# Editing a minibinder against an Atopomonas exoribonuclease-like protein

The starting design is a 90-residue minibinder that lays its β-sheet across a helix of the target, the 3'-5' exoribonuclease Rv2179c-like domain-containing protein from Atopomonas. All structures and binding effects here are computed, not measured, and may be mistaken.

Target: MALVFIDTEFTALADDARLISLALVGEGGAPVFYVEVNDHWDETQCSEFVREVVLPQLNMAEDGMGLAEAALALRCFIEALGEHVEIASDAPGWDGAMLEQLFSASGVPWPGRLQRKLRNVGHLRDHLPDSLFPHHALDDAKQLARAWAAL

Starting design: QELTLENLDAKEAVKEFTKAFRKTEKGSLIIVKYYNKENGEKPELFFAVLRQGDDLLLAYYFKNEPRPKVEKAKDLEELLEKFLEILEKQ

This is the structural model for those sequences.
């Protein structure tokens, strides 16, 4: 069982939230997956917080791709791990919903080796300053992986 | 559909992929796991193709690369050309 840490950024804390970015970071800090989705949302759907904090940190020229492309790339990443995969999240309700959205809206089937139930690791953040989590999916997922390794 | 290819040269791998592709329907996903014994411990190429309507999406990942690469192909001929190029770069 491979353990990976997820974080996602999305347009708003709302039922109609749309995925903006997603990262997976393996136990021990590697391997790393990161994408920014460029054809599934628009700025008018974003909360003020997302527009002011999340969007300025994006680099669509380097990391941007469409939703279907992102889902397919994620399939490749999961298959390359070579074993069954469990995802750990500090917010499994939100990250789980965004991951489900990625596969269901793209038409890419959920990977058979990817466990659907996310492990809740929200306790990892209870003792860490918010400044370690800048609201960038890759940086935040890396911090979760680091906190896990320090246990 | 998963397809495992071992110890095939690039042309043979393309032939096997083409057979699998022709058996798939729109909306289908093909995962190709390619093993090349020339490197001792086998490098893993994961090659995924999605047939979504008239679109052909191609993603591939070498283990130890920072992230998968994704491309579009307009038809099967372009897809096979990209697949061959990827295999020959190993």
């Amino acid at each position: 069982m491979a353990l990976v840490f997820i974080d996602t950024e999305f347009t708003a804390l709302a039922d109609d939230a749309r995925l903006i970015s997603l990262a997976l970071v393996g136990e021990g800090g590697a391997p790393v997956f990161y994408v920014e989705v460029n054809d599934h949302w628009d700025e008018t759907q974003c909360s003020e917080f997302v527009r002011e904090v999340v969007l300025p940190q994006l680099n669509m020229a380097e990391d941007g791709m469409g939703l279907a492309e992102a889902a397919l790339a994620l399939r490749c990443f999961i298959e390359a791990l070579g074993e069954h995969v469990e995802i750990a999240s500090d917010a499994p309700g939100w990250d789980g919903a965004m991951l489900e959205q990625l596969f269901s809206a793209s038409g890419v089937p959920w990977p058979g080796r990817l466990q659907r139930k996310l492990r809740n690791v929200g306790h990892l953040r209870d003792h860490l300053p918010d400044s370690l989590f800048p609201h960038h999916a890759l940086d935040d997922a890396k911090q979760l992986a680091r906190a896990w390794a320090a246990l | 559909q998963e397809l495992t290819l071992e110890n095939l040269d690039a042309k043979e791998a393309v032939k096997e992929f083409t057979k699998a592709f022709r058996k798939t329907e729109k909306g289908s996903l093909i995962i190709v796991k390619y093993y090349n014994k020339e490197n001792g411990e086998k490098p893993e190429l994961f090659f995924a193709v999605l047939r979504q309507g008239d679109d052909l999406l191609l993603a591939y990942y070498f283990k130890n690369e920072p992230r998968p690469k994704v491309e579009k192909a307009k038809d099967l001929e372009e897809l096979l050309e990209k697949f061959l190029e990827i295999l020959e770069k190993q």

The sheet covers the target's helix from Ala68 to Ala80 and reaches its loop around Pro109. At the edge, binder Arg67 forms a salt bridge with target Asp63. Each variant edits the best design so far and is compared with it.

## p.Glu2Lys/p.Leu58Val

Problem: Binder Glu2 lies near the like-charged target Glu79, and binder Leu58 grazes target Leu72. Do lysine and valine help?

Solution: The variant scores below the start. It has no reliable pose, so contacts cannot explain why.

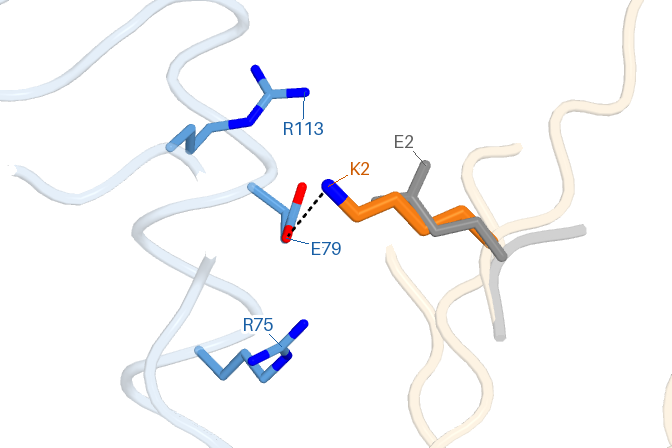
p.Glu2Lys near target Arg75, Glu79 and Arg113, with the old side chain gray, the new one orange and target residues blue. Throughout, dashed lines are the polar contacts of just the one model drawn; some don't hold up in repeat predictions, and the text doesn't count them.

## p.Pro68Glu/p.Lys72Arg

Problem: Binder Pro68 rests on target Phe33, Ala73 and Cys76, while binder Lys72 brushes target Glu69. How do glutamate and arginine fare?

Solution: They come out behind in the prediction, with placement uncertain. A charge may be unwelcome on that nonpolar patch.

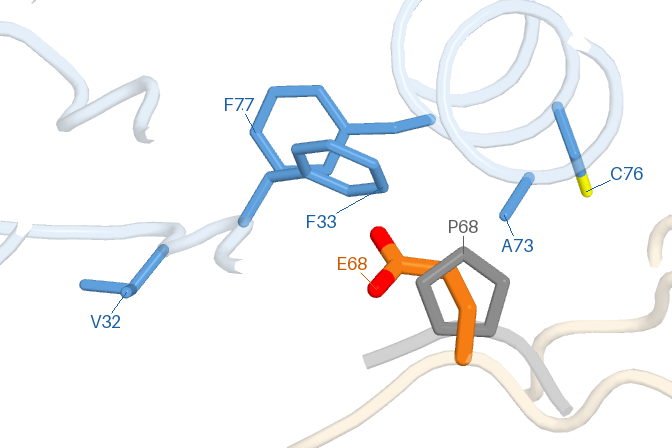
p.Pro68Glu beside target Phe33, Ala73, Cys76 and Phe77.

## p.Lys33Glu/p.Arg67Glu

Problem: Binder Lys33 is near target Arg113, another positive charge, and binder Arg67 pairs with target Asp63. What if both become negative?

Solution: This scores below the start, and no dependable pose emerges. Turning the Asp63 salt bridge into a repulsion may outweigh any relief near Arg113.

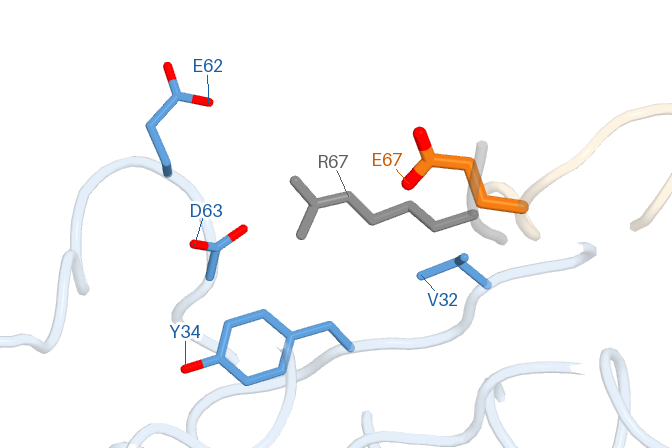
p.Arg67Glu beside target Glu62 and Asp63.

## p.Phe46Trp/p.Leu50Phe/p.Leu84Val

Problem: Binder Phe46 touches target Glu79 and Ala80, binder Leu50 touches target Leu72, and binder Leu84 has no lasting target contact. What follows from two larger side chains and one smaller?

Solution: The variant comes out ahead in the prediction and becomes the best design so far. Trp46 keeps the same partners, while Phe50 spans target Leu72, Gly107, Val108 and Pro109. That wider nonpolar cover may help, though no edit is tested alone.

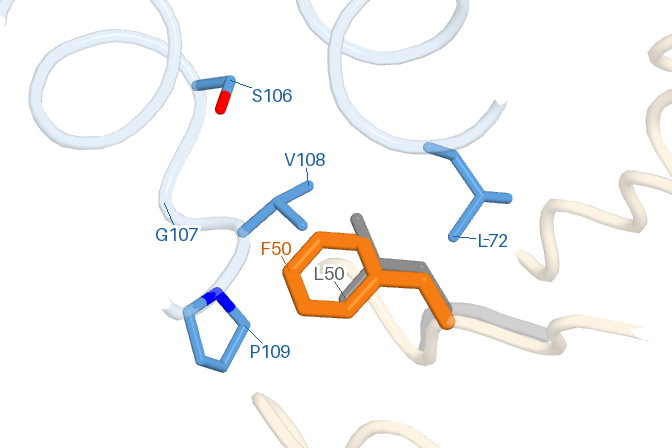
p.Leu50Phe with target Leu72 and Ser106 to Pro109.

## p.Phe50Tyr/p.Leu58Ala/p.Tyr60His

Problem: Binder Phe50 links target Leu72 to the loop, while binder Leu58 and Tyr60 skim target Leu72 and Cys76, respectively. What do tyrosine, alanine and histidine do here?

Solution: Together they score far below the best design so far. The pose is unresolved, and shrinking two side chains may unsettle the binder's sheet.

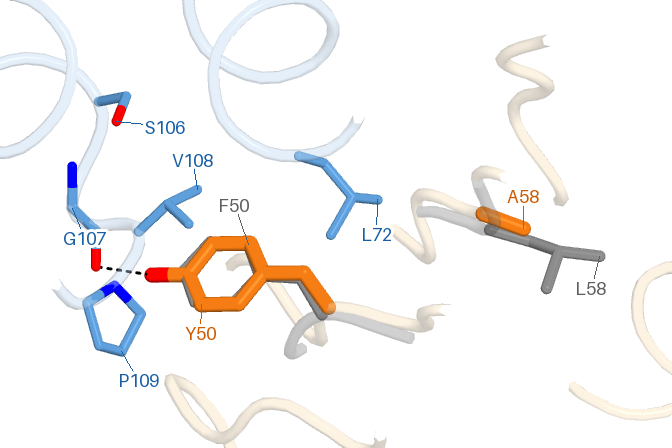
p.Phe50Tyr and p.Leu58Ala with target Leu72 and Ser106 to Pro109.

## p.Leu29Ile/p.Phe50Tyr

Problem: Binder Leu29 meets target Arg75 and Pro109, and binder Phe50 covers target Leu72 and the loop. Do earlier branching and an added hydroxyl help?

Solution: The pair comes out behind in the prediction. Yet Ile29 adds target Leu72, and Tyr50 keeps its packing while hydrogen bonding to the backbone of target Ser106 and Gly107. Stripping water from the hydroxyl may cost more than those bonds return.

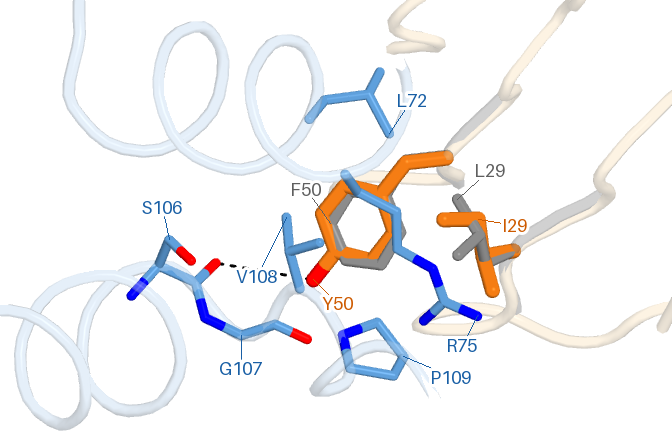
p.Phe50Tyr and p.Leu29Ile with target Leu72, Arg75 and Ser106 to Pro109.

## p.Leu57Tyr/p.Tyr61Ile/p.Pro66Ile

Problem: Binder Leu57 touches target Ala68, binder Tyr61 touches target Cys76 and Ala80, and binder Pro66 grazes target Val32. How do a tyrosine and two isoleucines compare?

Solution: They score below the best design so far. Tyr57 adds target Glu69, Ile61 keeps its partners and Ile66 meets target Pro31. However, binder Arg67 loses a hydrogen bond to the backbone of target Glu62, perhaps because proline helps shape its loop.

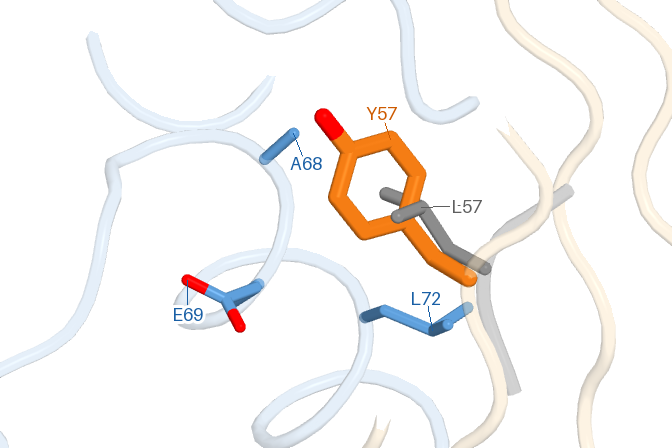
p.Leu57Tyr near target Ala68, Glu69 and Leu72.

## p.Trp46Phe/p.Leu57Ala

Problem: Binder Trp46 covers target Glu79 and Ala80, and binder Leu57 covers target Ala68. What happens when both shrink?

Solution: The variant falls far behind in the prediction, without a trustworthy pose. Less packing at both ends of the target's helix is a plausible cause.

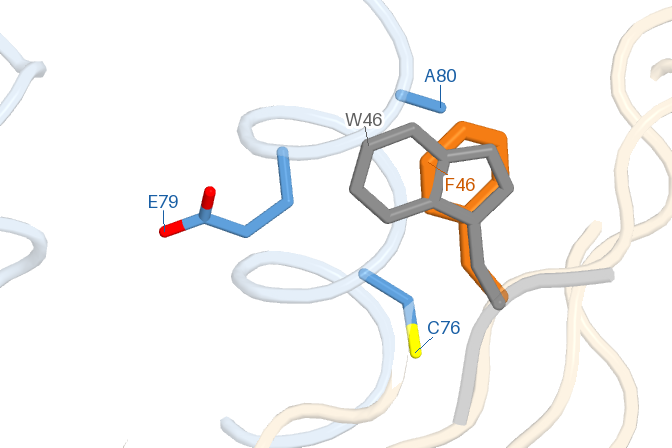
p.Trp46Phe near target Cys76, Glu79 and Ala80.

## p.Tyr61Met/p.Pro68Val

Problem: Binder Tyr61 contacts target Cys76 and Ala80, and binder Pro68 contacts target Phe33, Ala73, Cys76 and Phe77. Do methionine and valine suit this patch?

Solution: The pair scores above the best design so far and is carried forward. Met61 keeps only Ala80, and Val68 keeps all but Phe33. Binder Lys33 gains a salt bridge with target Glu79, and binder Val70 reaches target Met65, suggesting that the sheet settles differently.

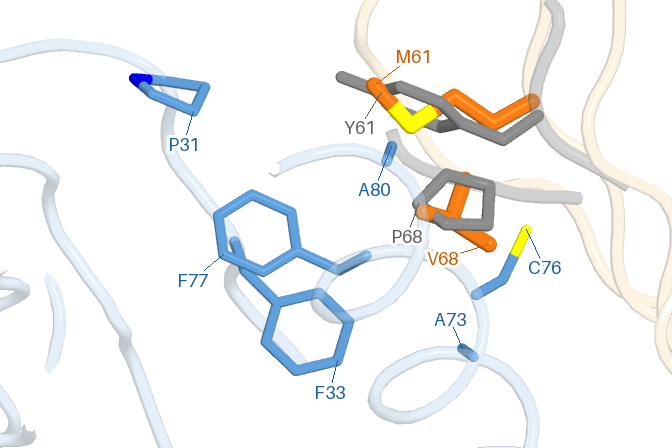
p.Pro68Val and p.Tyr61Met near target Phe33, Ala73, Cys76, Phe77 and Ala80.

## p.Ile30Leu/p.Phe50Glu

Problem: Binder Ile30 makes no regular target contact, while binder Phe50 lies on target Leu72, Gly107 and Val108. What do leucine and glutamate change?

Solution: The prediction puts them far behind. Leu30 stays clear of the target, and Glu50 retains only Leu72. Despite gains elsewhere, including a salt bridge from binder Lys72 to target Glu69, the newly acquired Glu79 and Met65 contacts vanish. A carboxylate probably suits this nonpolar spot poorly.

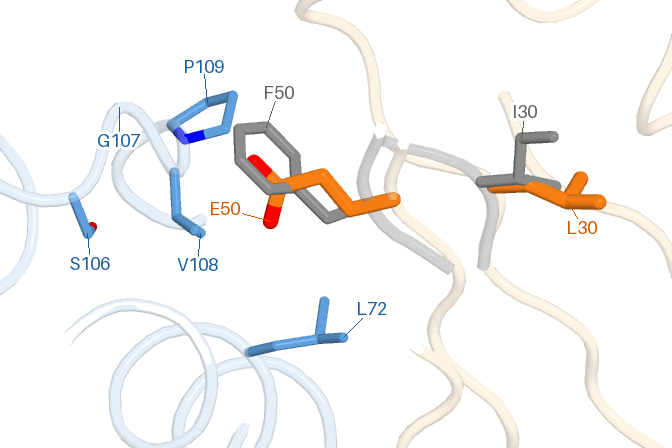
p.Phe50Glu and p.Ile30Leu with target Leu72 and Ser106 to Pro109.

## p.Val70Tyr/p.Lys72His

Problem: Binder Val70 nestles against target Met65, Glu69 and Ala73, and binder Lys72 brushes target Glu69. How do two rings fare?

Solution: They score far below the best design so far and yield no clear pose. Tyrosine may be too bulky for valine's space.

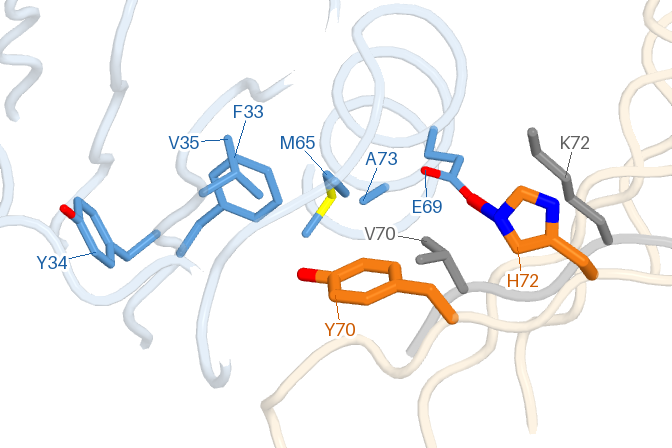
p.Val70Tyr and p.Lys72His near target Met65, Glu69 and Ala73.

## p.Leu57Phe/p.Leu58Arg

Problem: Binder Leu57 now rests on target Ala68 and Glu69, while binder Leu58 grazes target Leu72. What about phenylalanine and arginine?

Solution: This variant comes out far behind in the prediction, its placement uncertain. Neighbours on a strand point opposite ways, so Arg58 may push a charge into the binder's core.

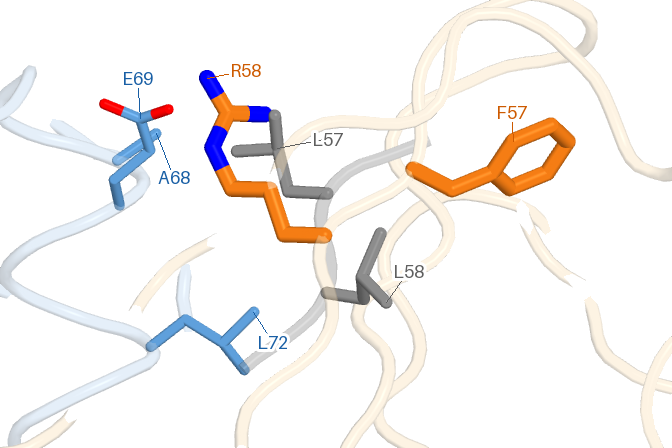
p.Leu57Phe and p.Leu58Arg near target Ala68, Glu69 and Leu72.

## p.Leu29Ile/p.Leu58Glu/p.Arg67Tyr

Problem: Binder Leu29 touches target Arg75 and Pro109, binder Leu58 skims target Leu72, and binder Arg67 pairs with target Asp63. Where do isoleucine, glutamate and tyrosine lead?

Solution: The trio scores far below the best design so far, with no credible pose. Tyrosine cannot keep the salt bridge, and Glu58 may bury a charge.

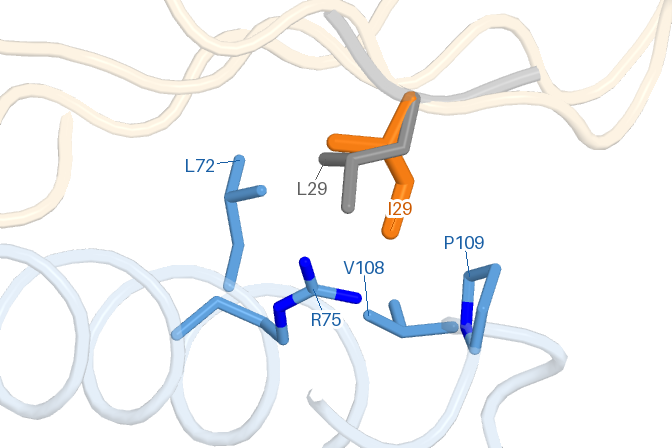
p.Leu29Ile, laid onto the earlier design's pose, near target Leu72, Arg75, Val108 and Pro109.

## p.Leu57Ile/p.Leu58Phe

Problem: Binder Leu57 covers target Ala68 and Glu69, and binder Leu58 just reaches target Leu72. What if their shapes change but both stay nonpolar?

Solution: In the prediction, the pair lands far behind. Ile57 trades Ala68 for Leu72, and Phe58 still only grazes the target. Losing Ala68 or crowding the binder's core could be responsible.

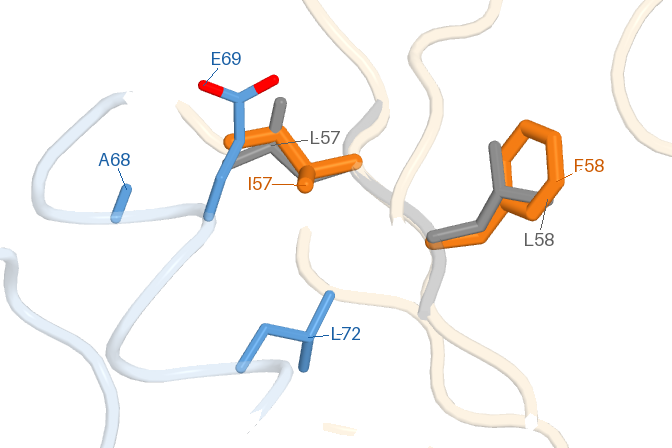
p.Leu57Ile and p.Leu58Phe near target Ala68, Glu69 and Leu72.

## p.Val49Arg/p.Tyr60Phe

Problem: Binder Val49 and Tyr60 make only glancing contact with target Leu72 and Cys76, respectively. Do arginine and phenylalanine make a difference?

Solution: They score far below the best design so far, and the pose is indeterminate. Position 49 probably faces inward, where arginine could disturb the fold.

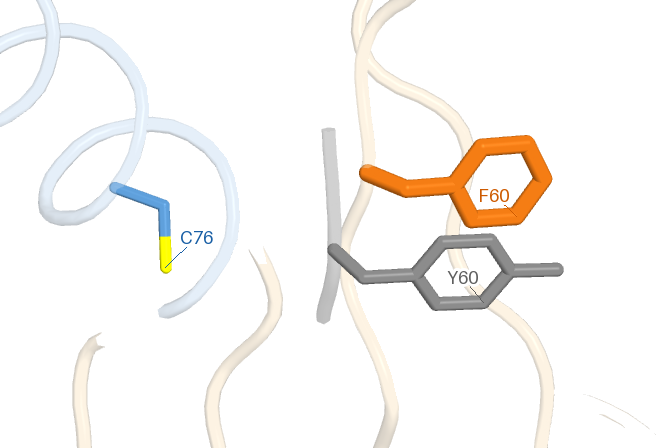
p.Tyr60Phe beside target Cys76.

## p.Leu58Gln/p.Arg67Lys

Problem: Binder Leu58 skims target Leu72, and binder Arg67 pairs with target Asp63. How do a neutral amide and a different positive charge compare?

Solution: The variant comes out behind in the prediction. Gln58 still skims Leu72, but Lys67 holds no lasting contact. Arginine's reach and forked tip may matter, as may a nonpolar position 58.

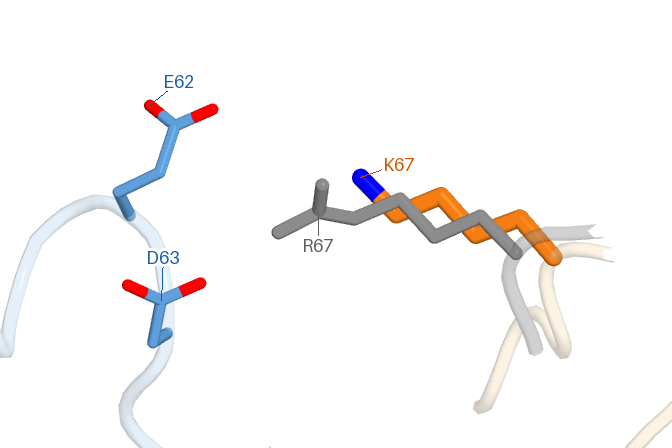
p.Arg67Lys beside target Glu62 and Asp63.

## p.Leu56Ile/p.Leu58Ile

Problem: Binder Leu56 has no consistent target contact, and binder Leu58 grazes target Leu72. What happens when both become isoleucine?

Solution: The pair scores far above the best design so far and is kept. Their own contacts are unchanged, while target Ala73 passes from binder Val70 to binder Ala59, which hardly explains so large a gain. Isoleucine favors strands and may firm up the sheet, though the earlier loss with Val58 suggests branching alone is not enough.

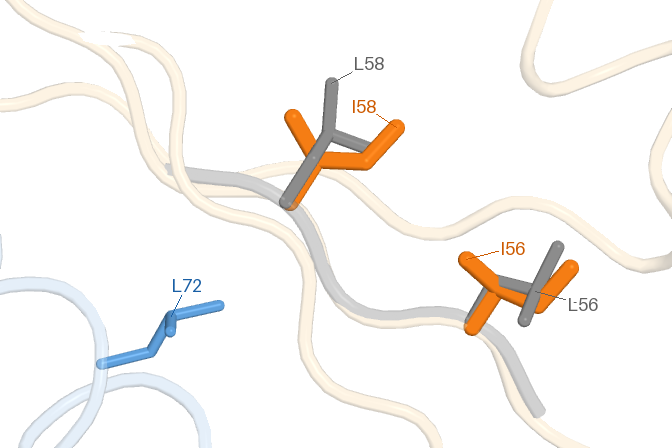
p.Leu58Ile and p.Leu56Ile with target Leu72.

## What the target wants from a binder

That last variant is the overall best and comes out far ahead of the start in the prediction, with a confidently modelled interface. It carries p.Phe46Trp/p.Leu50Phe/p.Leu56Ile/p.Leu58Ile/p.Tyr61Met/p.Pro68Val/p.Leu84Val.

Final design: QELTLENLDAKEAVKEFTKAFRKTEKGSLIIVKYYNKENGEKPELWFAVFRQGDDILIAYMFKNEPRVKVEKAKDLEELLEKFVEILEKQ

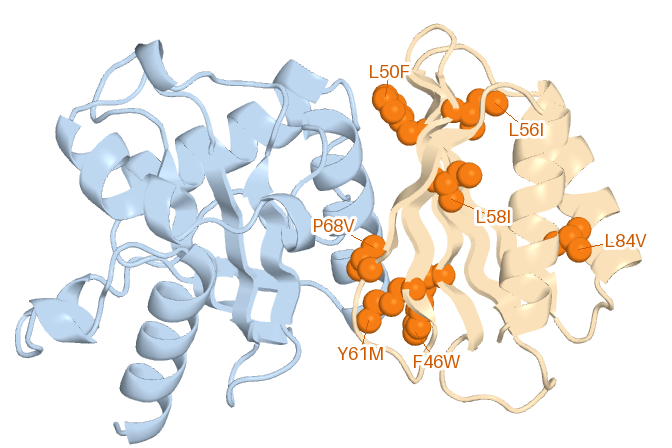
The final complex, with the target pale blue, the binder pale orange and side chains that differ from the start as orange spheres.

The predictions favor a largely nonpolar sheet over the target's helix. Binder Phe50 joins target Leu72 to the neighbouring loop, and binder Trp46 and Met61 cover target Ala80. Binder Leu57 lies on target Ala68 and Glu69, while compact valines at binder positions 68 and 70 fit along the helix. At the rim, the favored design pairs binder Arg67 with target Asp63 and binder Lys33 with target Glu79. Isoleucines at binder positions 56 and 58 seem to support the sheet.

The predictions disfavor variants with charge at binder positions 49, 50, 58 or 68, tyrosine at 50 or 70, or replacements for Leu57 or Arg67. Because the edits come in groups, each of these single-position preferences remains an inference.